# Side-chain substitutions in a nanobody against a fungal Arf-GAP domain

A protein surface that mixes hydrophobic side chains with hydroxyls and charges sets a binder two tasks: to cover the nonpolar atoms, and to leave the polar ones with either water or a partner. The site considered here, formed mainly by helices and loops of a fungal Arf-GAP domain-containing protein, is such a surface.

Target sequence: MSINKIATERNQRTLLELVAQPGNDVCADCKSRNPRWASYSLGIFICMNCASIHRKMGTHISKVKSLTMDTWSKEQVEVMKSTGNVKSNAHFNPDETKHPPPTNMIDQERDSDLEKFIRLAYTPRSQIPV

Starting nanobody: EVQLVESGGGLVRAGGSLRLSCAASLRGLDPGYVAMGWFRQDPGKEREFVAAIIWFNDLTSYPDSVKGRFTISKDNARNAVYLQMNNLKPEDTAVYYCAVARGLILEAESFEYWGQGTQVTVSS

Here is the predicted structure of the unmutated complex.
């Protein structure tokens, strides 16, 4: 096994350990269990549906990878280790009672509300007035 | 608008030290979710990554060529970063640029805002 394959397997194992930790084991945005994606630019673990929304926002806001299907650099893993959902949620949405993630019974309505929620959370406040 | 202003460059003998400063205006960015860094460039060559720091958590990155000799640091109150350069060698001679990337990104390709540069010259 090459040195690059050893490092890739170590990095994936580390990410899977991190995502299992309390706080990371639910999607940072919608709170669905067992996220398998991450935004390495925002330091959060997210589900596949929220990852597709992040992709639509553009790489200037969020850069996403699958925990298992993409290759992760050591630096990207260190970012996830040093950040995580709890710290990132506290920064971007410090009062979830005032700005709760949407809940709905229908996937189509949830996706639209969820996209609005995600865009509001991660749009820099200095760009747009309150 | 993002604006970056470097200072502290100059002429120094090999083995000496310099401290570079970069004052930043980060309008339009989340100041907690940026990386700031230093790059250097000789005329006619590609820019070389030198150091970076993620603002939120102080995670740093250095190439092997400067590891142990250069240290990046920040000042939260002033939105400033510094590069302490010790044991300088003639091959460290270059124009040094301050740079910013959006997000928690340490990859050289992701830096998109640049200062004007400051000259560092190391004489043998």
């Amino acid at each position: 096994m090459s040195i690059n394959k050893i490092a890739t397997e170590r990095n994936q194992r580390t990410l899977l350990e991190l995502v299992a930790q309390p706080g990371n084991d639910v999607c940072a945005d919608c709170k669905s269990r067992n996220p398998r994606w991450a935004s390495y630019s925002l330091g959060i673990f997210i589900c596949m549906n929220c990852a597709s929304i992040h992709r639509k926002m553009g790489t200037h806001i969020s850069k996403v990878k699958s925990l298992t299907m993409d290759t992760w650099s050591k630096e990207q893993v260190e970012v996830m280790k040093s950040t995580g959902n709890v710290k990132s949620n506290a920064h971007f949405n410090p009062d979830e009672t005032k700005h709760p993630p949407p809940t709905n019974m229908i996937d189509q309505e949830r996706d639209s509300d969820l996209e609005k929620f995600i865009r509001l959370a991660y749009t820099p406040r200095s760009q747009i007035p309150v | 608008e993002v604006q970056l202003v470097e200072s502290g460059g100059g002429l120094v003998r090999a083995g000496g030290s310099l401290r570079l400063s970069c004052a930043a205006s980060l309008r339009g960015l989340d100041p907690g979710y940026v990386a700031m860094g230093w790059f250097r460039q000789d005329p006619g060559k590609e820019r070389e990554f030198v150091a970076a720091i993620i603002w939120f958590n102080d995670l740093t990155s250095y190439p092997d060529s400067v590891k142990g000799r250069f240290t990046i640091s920040k000042d939260n109150a002033r939105n400033a970063v510094y590069l302490q350069m010790n044991n300088l060698k003639p091959e460290d001679t270059a124009v040094y640029y301050c740079a910013v990337a959006r997000g928690l990104i340490l990859e050289a390709e992701s830096f998109e805002y640049w200062g004007q540069g400051t000259q560092v010259t190391v004489s043998s």

All structures and binding effects are predicted by computation, and none is measured. Residues are numbered sequentially along each chain, without an antibody numbering scheme. Every mutation is in the nanobody, and each mutant is compared with its parent, the best design up to that point.

In the starting model, the nanobody's first complementarity-determining loop (CDR1) lies against target Leu42, Ser88, His91 and Phe92. CDR2 meets helical target residues from Glu78 to Lys87, and CDR3 spans the target loop around Ser41 and the helix beginning near Glu75.

## The three binding loops

Changing proline 31 to serine in CDR1 leaves predicted affinity essentially unchanged. Neither residue keeps a stable contact with the target, which suggests that the proline ring does little for this interface. The parent is retained.

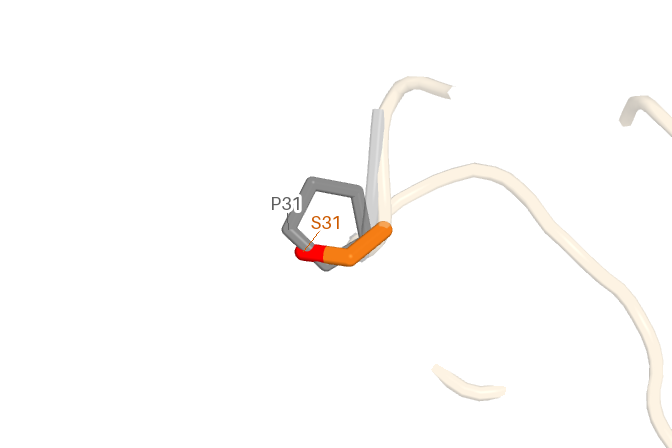
Proline 31 to serine, with no target residue near enough to draw; close-ups show the old side chain in gray, the new one in orange and any target residues in blue. Only one of the repeated predictions is pictured each time, with dashes for its possible hydrogen bonds; a bond that most other predictions lack is treated as absent in the text.

With leucine 59 to aspartate in CDR2, predicted affinity falls steeply. Leu59 rests against target Glu78 and Val79, whereas the mutant cannot be placed reliably on the target. Aspartate probably both withdraws hydrophobic cover from the valine and brings a negative charge toward the glutamate. Leucine stays.

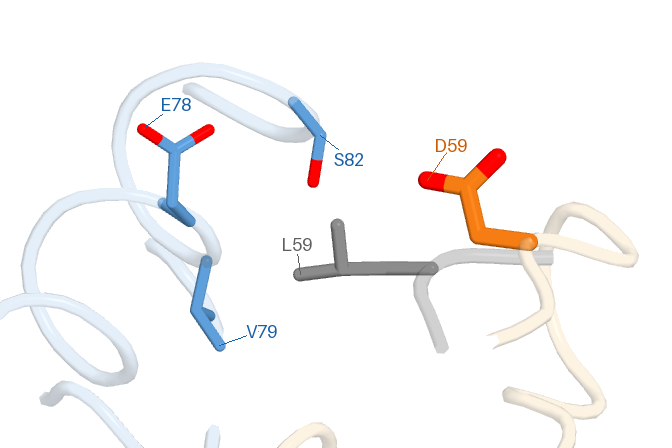
Leucine 59 to aspartate, beside target Glu78, Val79 and Ser82.

The CDR3 mutant glycine 103 to tyrosine is far inferior by the score. Glycine only grazes target Ser41; tyrosine reaches target His60, Ile61 and Pro124, and the nanobody shifts. Binder Tyr33 trades target Leu42 for Pro124, binder Asp30 loses its hydrogen bond to target His91, and binder Arg102 leaves target His60. The ring apparently fits only at the expense of existing contacts, and it is not kept.

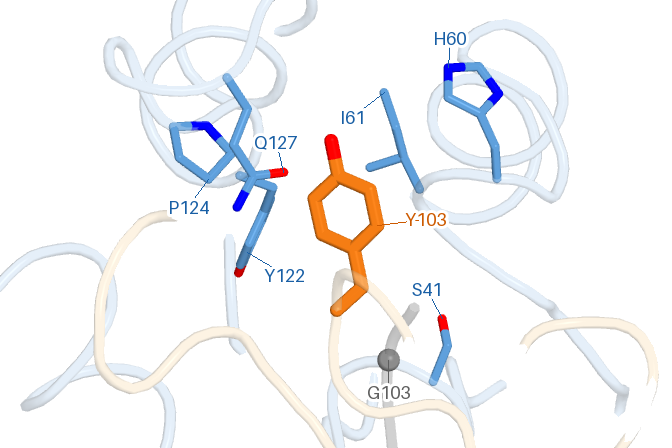
Glycine 103 to tyrosine, among target Ser41, His60, Ile61 and Pro124.

Next door, arginine 102 to tyrosine scores about level with the parent. Contact with target His60 gives way to contacts with Leu42, Ile61 and Pro124 and a hydrogen bond to the Tyr122 backbone. Binder Gly28 also gains a backbone hydrogen bond with target Arg125, and binder Phe56 reaches target Ser82. However, binder Leu59 exchanges target Glu78 and Val79 for Glu75, and binder Leu104 loses target Leu42. Gains and losses seem to cancel, and arginine remains.

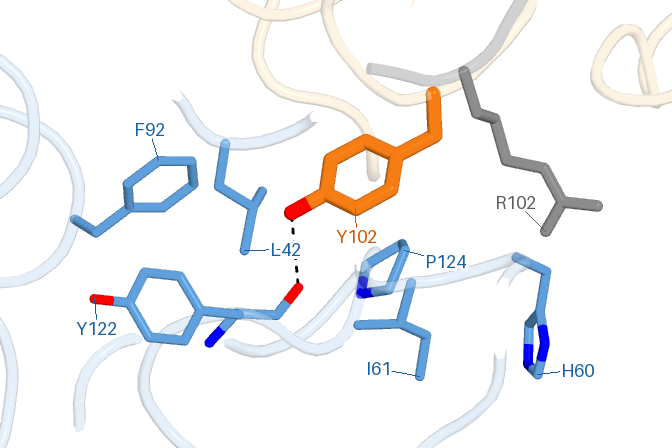
Arginine 102 to tyrosine, with target Leu42, His60, Ile61, Tyr122 and Pro124.

## The target surface around Lys87 and Ser88

Predicted affinity rises on changing tyrosine 33 to phenylalanine in CDR1. The ring still lies against target Leu42, His91 and Phe92, while the hydrogen bond to target Ser88 becomes a packing contact. A plausible reading is that this bond does not repay the cost of stripping water from the hydroxyl. The Phe33 mutant becomes the parent.

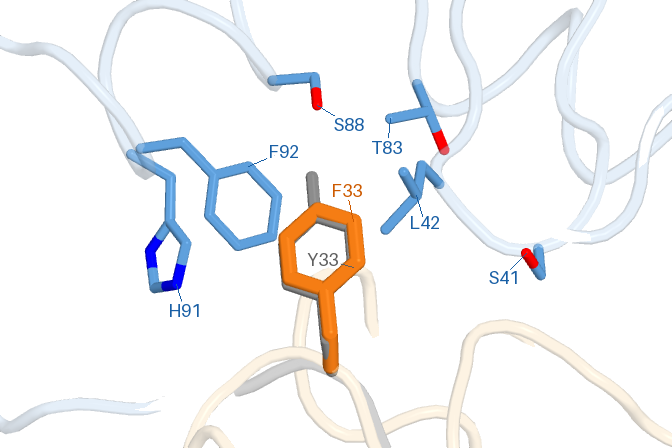
Tyrosine 33 to phenylalanine, among target Leu42, Ser88, His91 and Phe92.

In CDR2, phenylalanine 56 to leucine decreases predicted affinity. In this parent the ring spans target Thr83, Lys87 and His91, of which leucine reaches only Lys87. The hydrogen bond from binder Asp30 to target His91 also disappears, as does the contact of binder Arg102 with target His60. The broader aromatic face appears to suit this helical surface, and it is retained.

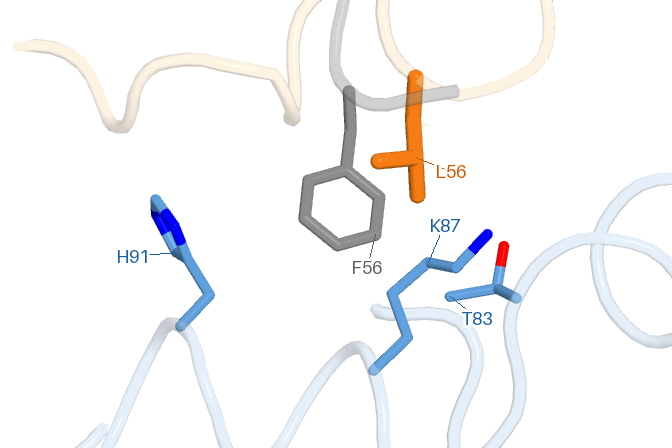
Phenylalanine 56 to leucine, facing target Thr83, Lys87 and His91.

## CDR3 and the target loops

Serine 110 to asparagine makes no appreciable difference to the score. Serine has no persistent partner, and the longer asparagine just brushes target Lys63, presumably too lightly to matter. The parent is unchanged.

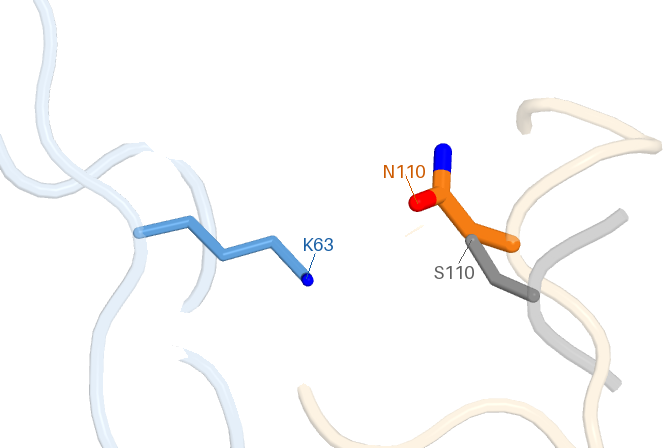
Serine 110 to asparagine, near target Lys63.

When arginine 102 to tyrosine is made in the Phe33 parent, predicted affinity falls sharply. Tyrosine again leaves target His60 for Ile61 and Pro124, but now without the contact to target Leu42 or the hydrogen bond to target Tyr122. Their absence may explain why a mutation tolerated alongside binder Tyr33 is costly here. Arginine is kept.

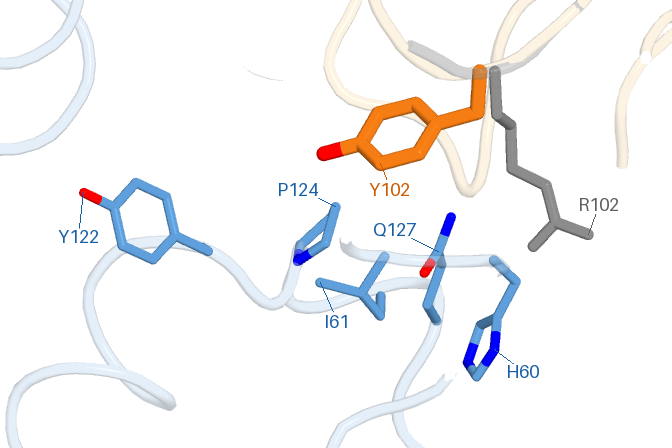
Arginine 102 to tyrosine, with target His60, Ile61, Tyr122, Pro124 and Gln127.

A mutant combining aspartate 30 to tyrosine, arginine 102 to glutamine and glycine 103 to glutamate is greatly inferior by the score and is discarded. In the parent, Asp30 of CDR1 hydrogen-bonds to target His91 and touches Phe92, while the two CDR3 residues lie by target His60 and Ser41. The mutant yields no dependable binding geometry, and the loss cannot be assigned to any one mutation.

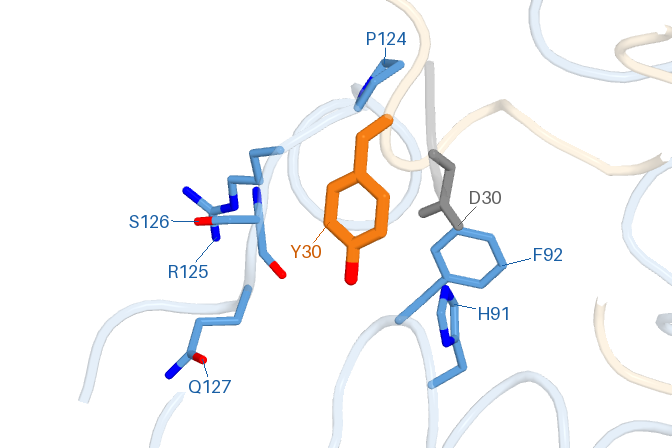
Aspartate 30 to tyrosine, with the mutant superimposed on the parent's pose, near target His91, Phe92, Pro124 and Arg125.

Leucine 104 to tyrosine brings a large decrease in predicted affinity. Leu104 forms a backbone-to-backbone hydrogen bond with target Ser41 and nestles among target Leu42, Val79 and Thr83. The mutant's position on the target is uncertain, but a longer, rigid ring with a polar tip probably does not fit this recess. Leucine remains.

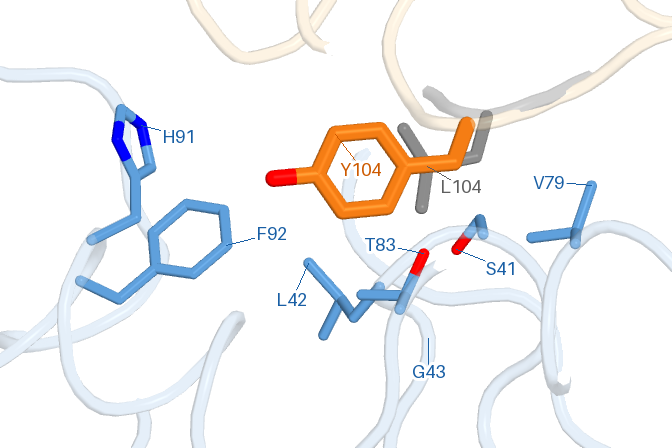
Leucine 104 to tyrosine, among target Ser41, Leu42, Val79 and Thr83.

## CDR1 at target His91

On changing phenylalanine 33 to glycine, predicted affinity falls by a wide margin. Of the ring's contacts with target Leu42, Ser88, His91 and Phe92, only a faint touch on His91 survives. A new hydrogen bond from binder Asn57 to the backbone of target Ser82 does not compensate. Together with the tyrosine comparison, this points to the nonpolar ring as the useful feature, and Phe33 stays.

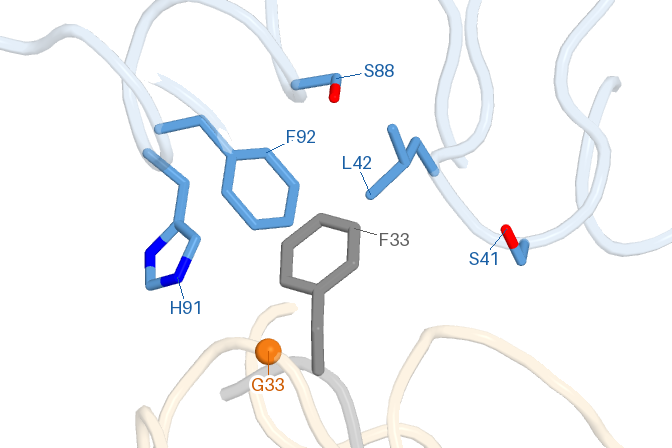
Phenylalanine 33 to glycine, with target Leu42, Ser88, His91 and Phe92.

The glycine 32 to leucine mutant is superior by the score. Glycine hardly reaches target His91, whereas leucine lies against it, and binder Phe56 gives up its own contact with that histidine. Leucine may cover the imidazole more effectively, or may restrict the loop's flexibility. This mutant becomes the parent.

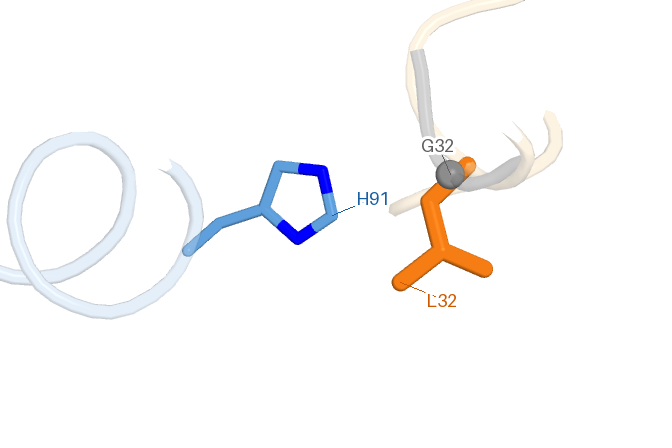
Glycine 32 to leucine, beside target His91.

In the Leu32 parent, proline 31 to serine leaves predicted affinity about where it was. Serine makes a glancing contact with target His91 that proline lacks, apparently of little value. It is not adopted here.

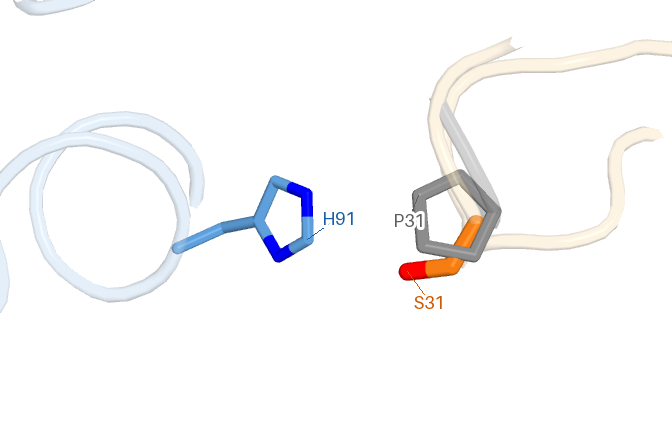
Proline 31 to serine, near target His91.

## The Glu75 helix, Lys63 and the CDR1 edge

Together, asparagine 57 to threonine in CDR2 and isoleucine 105 to tyrosine and leucine 106 to phenylalanine in CDR3 greatly decrease predicted affinity. Thr57 touches target Ser82 but lacks asparagine's hydrogen bonds to Ser82 and Thr83. Tyr105 keeps target Tyr40 while trading Ser41 and Lys63 for Gln76, and Phe106 loses leucine's hold on target Glu75.

Elsewhere, binder Glu107 loses its hydrogen bond to target Gln76, and binder Asp30 and Phe33 part from target Phe92 and Ser88, respectively. Crowding by the new rings and the missing hydrogen bonds are both possible causes, which this mutant cannot separate. The parent stands.

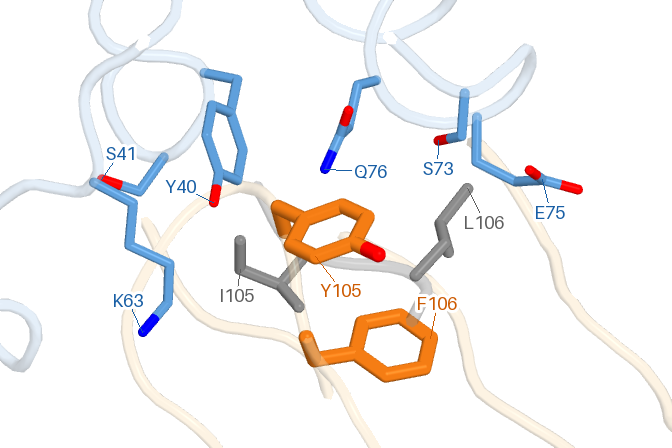
Isoleucine 105 to tyrosine and leucine 106 to phenylalanine, with target Tyr40, Ser41, Lys63, Glu75 and Gln76.

With proline 31 to serine, alanine 35 to serine and serine 110 to asparagine combined, predicted affinity increases. Ser31 skims target His91, position 35 in CDR1 has no stable target contact before or after, and Asn110 settles against target Lys63. Binder Leu106 gains target Val79, and binder Glu107 gains a hydrogen bond to target Ser73, although it also nears the like charge of target Glu75. Binder Phe56 and Ile105 lose target Thr83 and Ser41, respectively.

The mutations at 31 and 110 are neutral when made singly, the latter in an earlier parent, and Ser35 is not examined alone, so the gain is credited to the set. All three pass into the new parent.

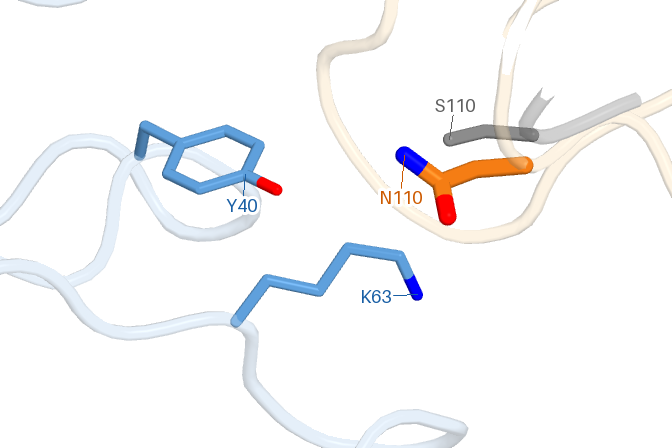
Serine 110 to asparagine, with target Tyr40 and Lys63.

Aspartate 30 to serine in CDR1 is far inferior by the score. Aspartate hydrogen-bonds to target His91 and lies against Phe92; serine holds neither. Binder Leu32 also leaves target His91, although the binder's Ser31 backbone now bonds to it and binder Val2 and Leu26 meet target Ile128. The carboxylate may help hold CDR1 in register, and it is retained.

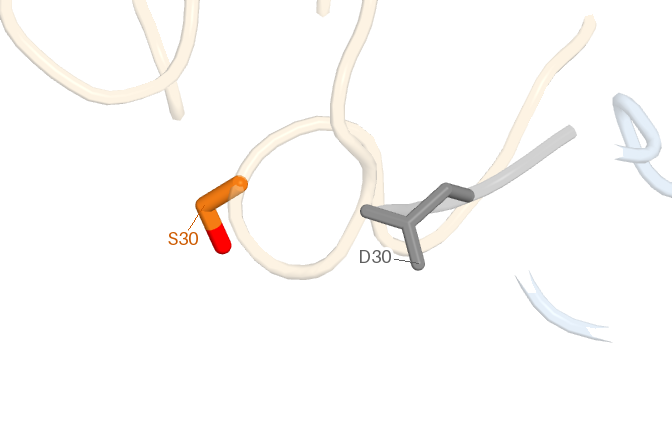
Aspartate 30 to serine, with the parent superimposed on the mutant's pose and no target residue close enough to show.

Predicted affinity falls with leucine 106 to valine in CDR3. The shorter side chain keeps target Glu75 but no longer reaches Val79. Binder Glu107 loses both its hydrogen bond to target Ser73 and its closeness to target Glu75, while binder Phe56 and Ile105 regain target Thr83 and Ser41. Leucine's reach seems to matter, and the parent is kept.

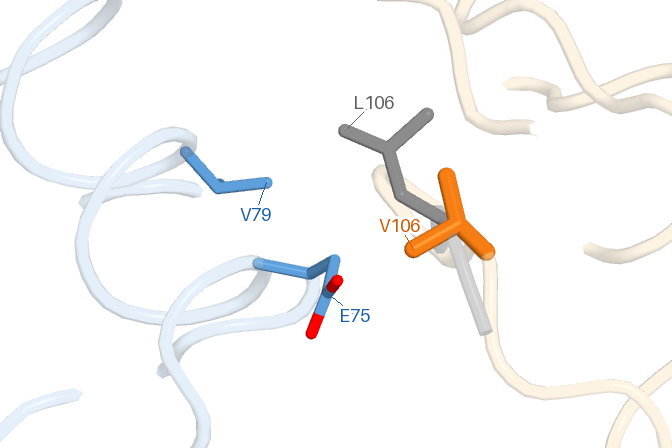
Leucine 106 to valine, facing target Glu75 and Val79.

The asparagine 110 to aspartate mutant is on a par with the parent by the score. Aspartate stays against target Lys63 and adds a salt bridge to it, and binder Ile105 recovers target Ser41. The ion pair may only just offset the cost of partly desolvating both charges. Asparagine remains.

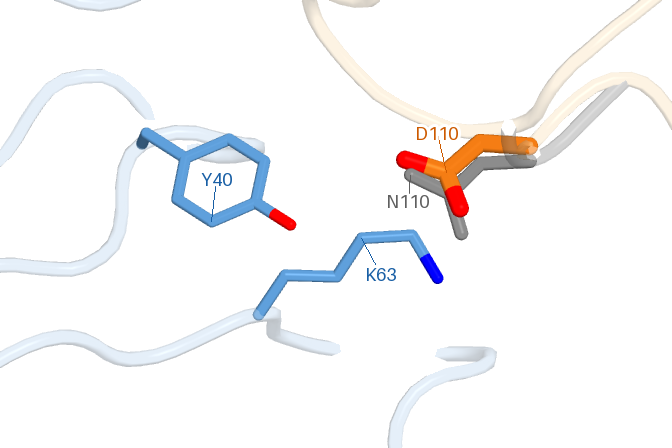
Asparagine 110 to aspartate, beside target Tyr40 and Lys63.

## The interface as a whole

The best design carries Ser31, Leu32, Phe33, Ser35 and Asn110. It is far superior to the starting nanobody by the score, and its interface is predicted with confidence.

Final nanobody: EVQLVESGGGLVRAGGSLRLSCAASLRGLDSLFVSMGWFRQDPGKEREFVAAIIWFNDLTSYPDSVKGRFTISKDNARNAVYLQMNNLKPEDTAVYYCAVARGLILEAENFEYWGQGTQVTVSS

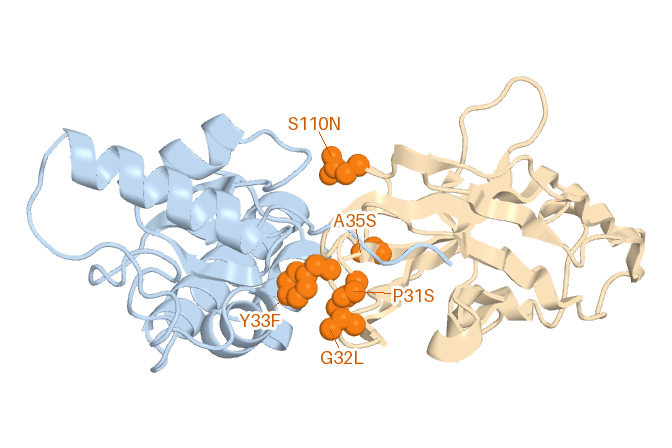
The final complex, with the target in pale blue, the nanobody in pale orange and side chains that differ from the start as orange spheres.

The predictions favor closely fitted nonpolar side chains at the center of the interface: a ring without a hydroxyl at binder position 33, against target Leu42, His91 and Phe92, and leucine at 104, among target Leu42, Val79 and Thr83. Around target His91, they favor a hydrogen-bonding aspartate at binder position 30 and leucine at 32. Along the helices, they favor binder leucines at 59 and 106 to cover target Val79, and phenylalanine at 56 against target Lys87. Binder Asn57 and Glu107 supply hydrogen bonds whose separate value is untested, while positions 31 and 110 tolerate the polar residues tried.

The predictions disfavor an acid at binder position 59, tyrosine in place of Gly103 or Leu104, tyrosine in place of Arg102 once Phe33 is present, and the smaller side chains tried in place of Asp30, Phe33, Phe56 and Leu106. On this surface, an extra hydrogen bond or salt bridge does not by itself ensure higher predicted affinity.